Client: The target is L-fucosyltransferase from Ancylostoma: MHHTKNKIMDFDLYRTHSNLMCIHIRKTDFDERNISTDMISTVEAANTIALQTGLSQFMIFGDDQEFMENMAQAIIENGNWDKDVVFVSKFEEYIDLYISSKLCKAFLISAVTSTFGWWLAFFAPGQDAIYYMPDTRPHADKRPSEELFLKTWRRYDG

The starting minibinder is: MDEKKKKQIIKLIKLAKGPDDEEALKLQKEIAKEVNKNGDEMRKEYVDYMNSPEMKKYFEERKKE

Consultant: The structures, and the effect of each sequence change, are computed predictions rather than measurements.

Client: In the binder, Ala24 grazes target Thr115, while Gln28 lies against Thr115, Trp118, Trp119 and Leu148. Does predicted binding rise after Ala24Leu and Gln28Ala?

Consultant: Yes, it rises, and this becomes the incumbent, the best design so far and the base for further substitutions. Leu24 rests on target Thr115, and Ala28 keeps both tryptophans. The binder shifts, bringing its Ile9, Leu12 and Ile13 against target Phe123, Leu97 and Tyr94 respectively. Less bulk at 28 may allow closer seating, though either substitution could be responsible.

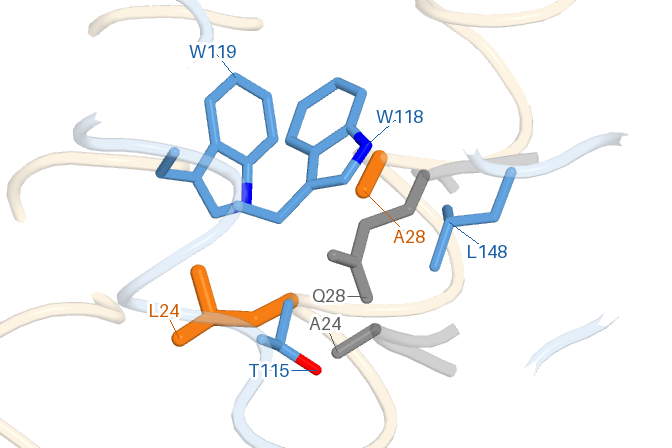
Gln28Ala and Ala24Leu beside target Thr115, Trp118, Trp119 and Leu148, with old side chains gray, new ones orange and target residues blue. Here and below, any dashes link polar atoms that lie close in one sampled model; some don't hold up in repeat predictions, and the text doesn't count them.

Client: Binder Asn36 hydrogen-bonds to the target backbone at Phe149 and Lys151, as Arg43 does at Phe122. Met50 covers target Leu97 and Phe123, and Arg62 brushes Tyr94. Do Asn36Leu, Arg43Met, Met50Glu and Arg62Ile favour or disfavour binding?

Consultant: They strongly disfavour predicted binding, and no reliable placement emerges. Removing hydrogen-bonding side chains while putting a charge on a hydrophobic patch probably costs too much.

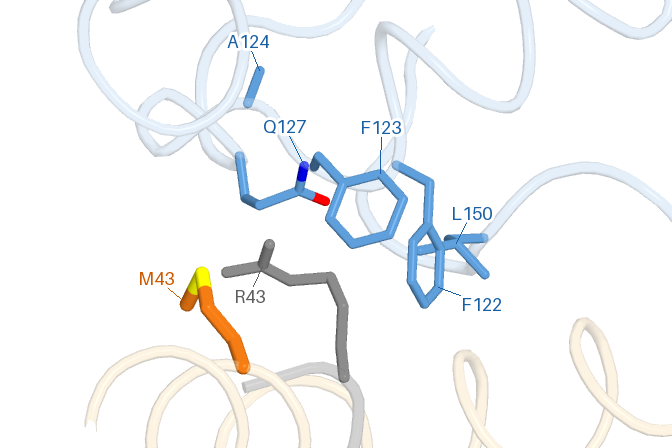
Arg43Met, overlaid on the earlier pose, near target Phe122, Phe123 and Gln127.

Client: Binder Leu24, Ala28 and Arg43 sit as described, and Phe59 meets target Met9 and Tyr94. Is combining Leu24Phe, Ala28Gly, Arg43Lys and Phe59Tyr neutral for binding?

Consultant: No, it's predicted to be very detrimental. Lys43 keeps the backbone bond and Tyr59 meets target Tyr94 and Tyr98, but Phe24 and Gly28 only skim the surface. Looser packing and glycine's weak helix preference may be to blame.

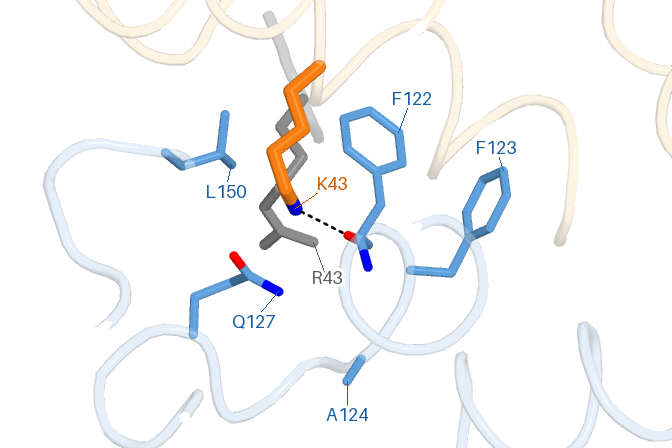
Arg43Lys beside target Phe122, Gln127 and Leu150.

Client: Binder Val35 and Tyr46 both contact target Phe122, Val35 and Asn36 meet Leu150, and Glu60 grazes Lys5. In which direction do Val35Tyr, Asn36Val, Tyr46Gly and Glu60His push binding?

Consultant: Sharply downward in the prediction, with no trustworthy pose to inspect. Crowding at 35, lost hydrogen bonds at 36 and the missing ring at 46 are all plausible causes.

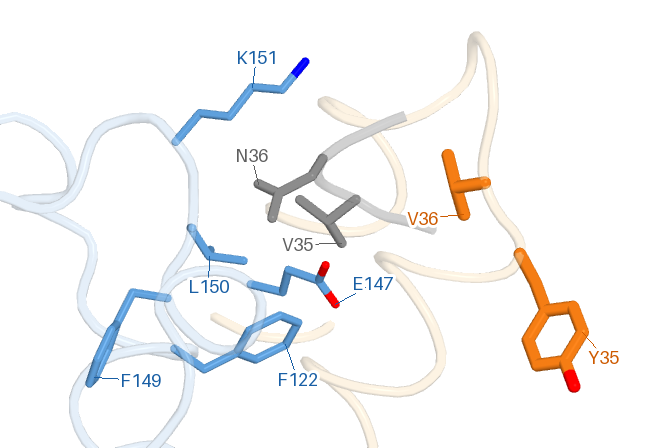
Val35Tyr and Asn36Val, overlaid on the earlier pose, near target Phe122, Phe149, Leu150 and Lys151.

Client: Binder Leu12 touches target Leu97, Trp119 and Phe123, and Leu27 also meets Trp119. Would a variant with Leu12Val and Leu27Lys bind better or worse than the incumbent?

Consultant: Far worse, as modelled. The binder sits differently, with Val12 reaching only target Phe123 and Lys27 holding nothing steadily. A shorter side chain and a charged one probably strip the hydrophobic cover from target Trp119.

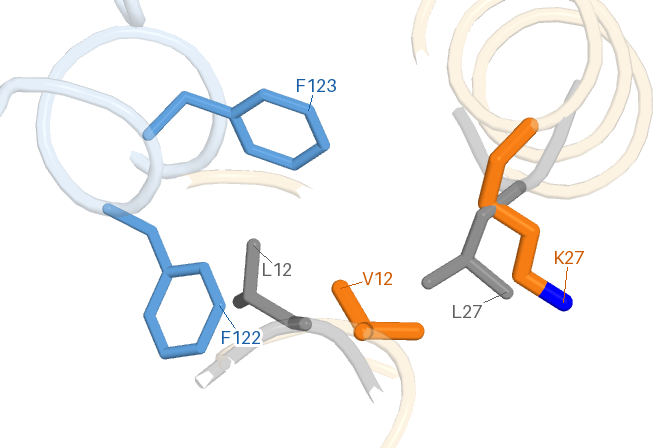
Leu12Val and Leu27Lys near target Phe122 and Phe123, with the old binder overlaid on the new pose.

Client: Binder Lys17 forms a salt bridge with target Glu92, Ala28 faces the tryptophans, Asp40 brushes Gln127, and Lys56 lies on Tyr98 near Lys102. Does binding rise after Lys17Tyr, Ala28Glu, Asp40Met and Lys56Pro?

Consultant: No, predicted binding falls steeply. Glu28 hydrogen-bonds to target Trp118 and Met40 meets Gln127 and Leu150, but the salt bridge goes and Pro56 has no lasting contact. A charge among aromatic rings and a proline within a helix may outweigh the gains.

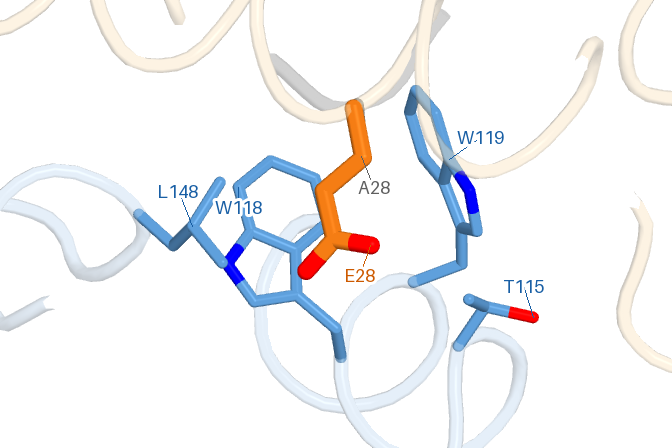
Ala28Glu beside target Thr115, Trp118, Trp119 and Leu148.

Client: Binder Arg62 only just reaches target Tyr94. Does Arg62Glu favour or disfavour binding?

Consultant: It's predicted to do neither, so the incumbent stays. Glu62 has no stable partner, which suggests that charge matters little at this peripheral position.

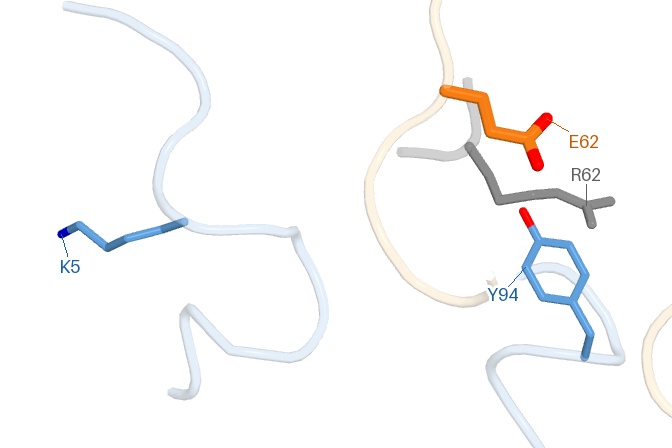
Arg62Glu near target Lys5 and Tyr94.

Client: Binder Leu25 rests on target Leu148, and Leu27 on Trp119. Are Leu25Ser and Leu27Gln neutral for binding?

Consultant: No, they're predicted to be detrimental. Ser25 hydrogen-bonds to target Thr115, while Gln27 lets go of Trp119. The new polar bond apparently cannot replace the leucines' hydrophobic packing.

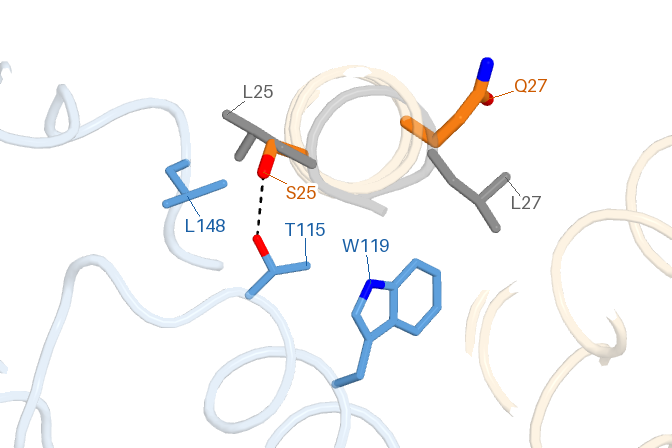
Leu25Ser and Leu27Gln beside target Thr115, Trp119 and Leu148.

Client: Binder Leu27 meets target Trp119, Asn36 holds the loop around Lys151, Phe59 meets Met9 and Tyr94, and Glu65 is free. Which way do Leu27Ile, Asn36Met, Phe59Met and Glu65Asp push binding?

Consultant: Far downward, as computed. The binder adopts another pose, with Met36 against target Glu93 and the other new residues disengaged. Methionine cannot reproduce asparagine's side-chain hydrogen bonds, which may help explain the move.

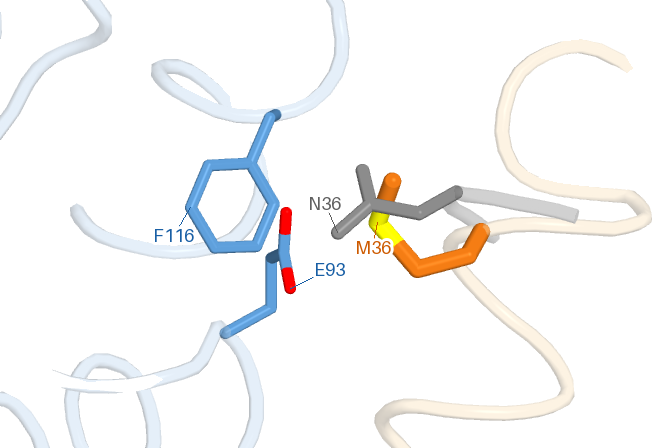
Asn36Met near target Glu93 and Phe116, with the old binder overlaid on the new pose.

Client: Ile13, in the binder's first helix, leans on target Tyr94. Would the Ile13Pro variant bind better or worse than the incumbent?

Consultant: It's expected to bind much worse. Pro13 makes no consistent contact, and the pose changes. Proline lacks the backbone amide hydrogen a helix needs, so it probably distorts the helix as well as removing a contact.

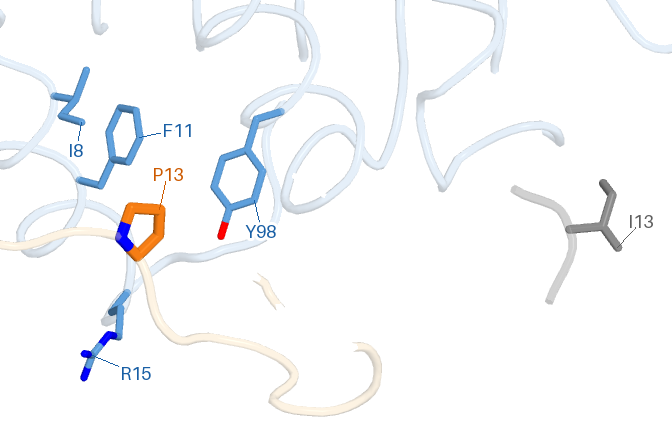
Ile13Pro near target Ile8, Phe11, Arg15 and Tyr98, with the old binder overlaid on the new pose.

Client: Binder Ala32 touches target Trp118, Arg43 bonds to Phe122, Val47 meets Phe123, and Phe59 meets Met9 and Tyr94. Does binding rise after Ala32Gly, Arg43Lys, Val47Leu and Phe59His?

Consultant: No, it's predicted to fall a long way. The placement is too uncertain for contacts to explain why, though several modest changes of shape may together spoil the fit.

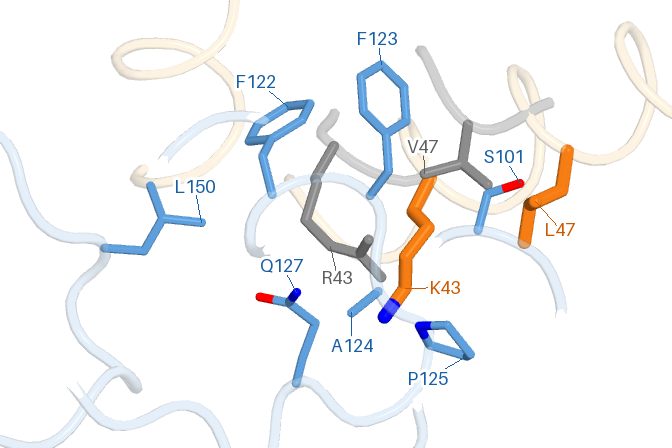
Arg43Lys and Val47Leu, overlaid on the earlier pose, near target Phe122, Phe123 and Gln127.

Client: Binder Ala16 sits against target Phe116. Does Ala16Leu favour or disfavour binding?

Consultant: It favours predicted binding and is carried into a new incumbent. The contacts don't explain the gain: the pose shifts, Leu16 has no steady partner, and binder Ile9 and Leu12 lose target Phe123 and Leu97 respectively.

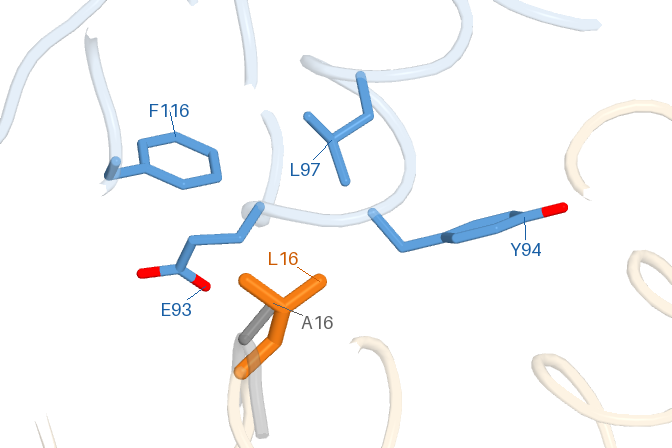
Ala16Leu near target Glu93, Tyr94, Leu97 and Phe116.

Client: Binder Tyr46 lies against target Phe122. Is Tyr46Met a neutral change for binding?

Consultant: No, it's modelled as detrimental, even though Met46 reaches both target Phe122 and Phe123 and the first helix gains contacts as the pose shifts. Contacts alone don't account for this, but an aromatic ring may suit the position better than a flexible chain.

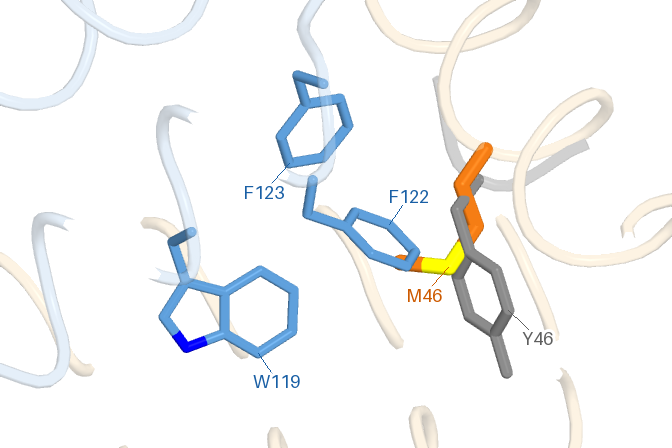
Tyr46Met beside target Trp119, Phe122 and Phe123.

Client: In this incumbent's pose, binder Leu25, Ala32, Asn36 and Lys56 have no persistent target contacts. In which direction do Leu25Arg, Ala32Glu, Asn36Glu and Lys56Asp push binding?

Consultant: Steeply downward by prediction, leaving no dependable pose. Positions 25, 32 and 36 previously faced hydrophobic side chains or target backbone, so charges there may be hard to accommodate.

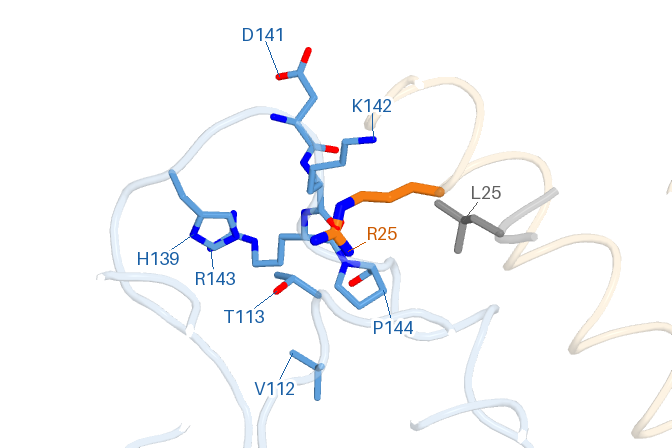
Leu25Arg, overlaid on the earlier pose, near target Val112, His139, Asp141 and Arg143.

Client: Binder Met50 and Asn51 also lack steady partners in the incumbent. Would a variant with Met50Leu and Asn51Gln bind better or worse?

Consultant: Neither; predicted binding is about the same, so the pair isn't kept. In a shifted pose, Leu50 meets target Phe122 and Leu150, and Gln51 hydrogen-bonds to the Lys151 backbone. These contacts seem to offer no net advantage.

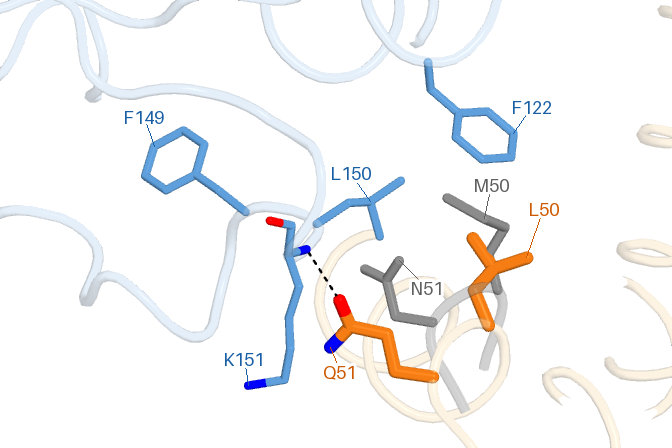
Met50Leu and Asn51Gln near target Phe122, Leu150 and Lys151, with the old binder overlaid on the new pose.

Client: Binder Met50, Lys56, Arg62 and Lys63 hold nothing consistently in the incumbent. Does binding rise after Met50Leu, Lys56Gln, Arg62Leu and Lys63Glu?

Consultant: Yes, predicted binding rises, and all four are kept. The pose shifts: Leu50 covers target Leu97 and Phe123, Gln56 brushes Ile8 and Tyr98, and Leu62 meets Tyr94. Glu63 lies against target Lys7 and hydrogen-bonds to the Ile8 backbone. Added hydrophobic packing and less positive charge near target lysines may both help, but this round isolates no single substitution.

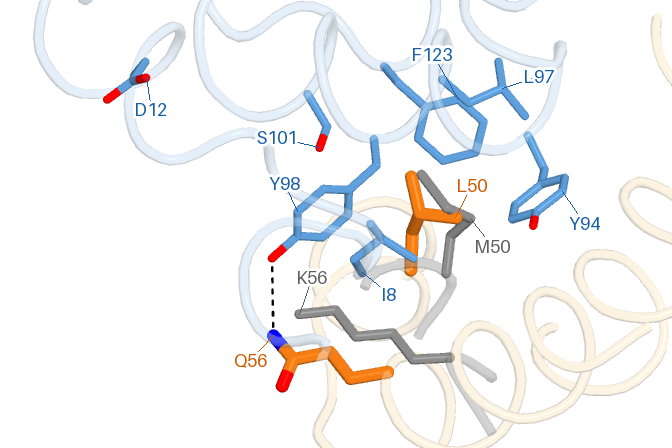
Met50Leu and Lys56Gln beside target Ile8, Leu97, Tyr98 and Phe123.

Client: Which design is best overall?

Consultant: The one carrying Ala16Leu, Ala24Leu, Gln28Ala, Met50Leu, Lys56Gln, Arg62Leu and Lys63Glu. Its interface is confidently modelled, and it is predicted to bind far better than the starting design. Its sequence is: MDEKKKKQIIKLIKLLKGPDDEELLKLAKEIAKEVNKNGDEMRKEYVDYLNSPEMQKYFEELEKE

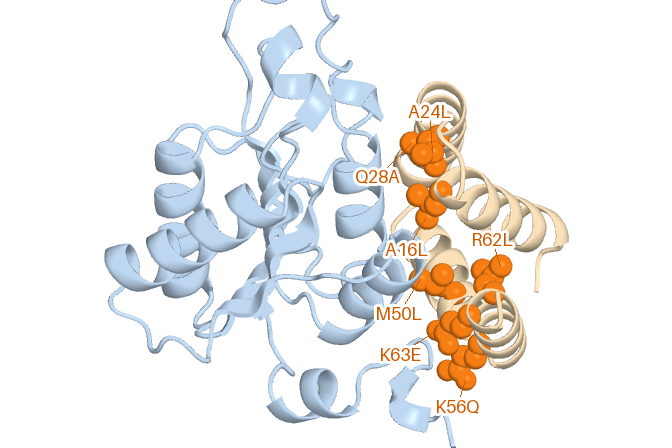
The whole final complex, with the target pale blue, the binder pale orange and side chains that differ from the start as orange spheres.

Client: What does this target want from a binder?

Consultant: The predictions favour hydrophobic cover over target Leu97, Trp118, Trp119, Phe122 and Phe123. Binder Ile9, Leu12, Leu16, Leu27, Ile31, Val35, Val47 and Leu50 supply it, along with aromatic Tyr46 and small alanines at 28 and 32. At the edges, binder Leu24 and Leu25 meet target Thr115 and Leu148, while Ile13, Phe59 and Leu62 gather around target Tyr94.

They also favour polar side chains that reach the target backbone: binder Asn36 to Glu147, Phe149 and Lys151, Arg43 to Phe122, and Glu63 to Ile8. Every variant replacing Asn36 or Arg43 is predicted to bind far worse, though each carries other substitutions too.

Single substitutions argue against proline at binder position 13 and methionine at 46. With less certainty, the combined rounds argue against replacing Leu27, shortening Leu12, putting glycine at 28 or 32, or placing charges at 28, 32 or 50, where the binder faces the target's aromatic rings.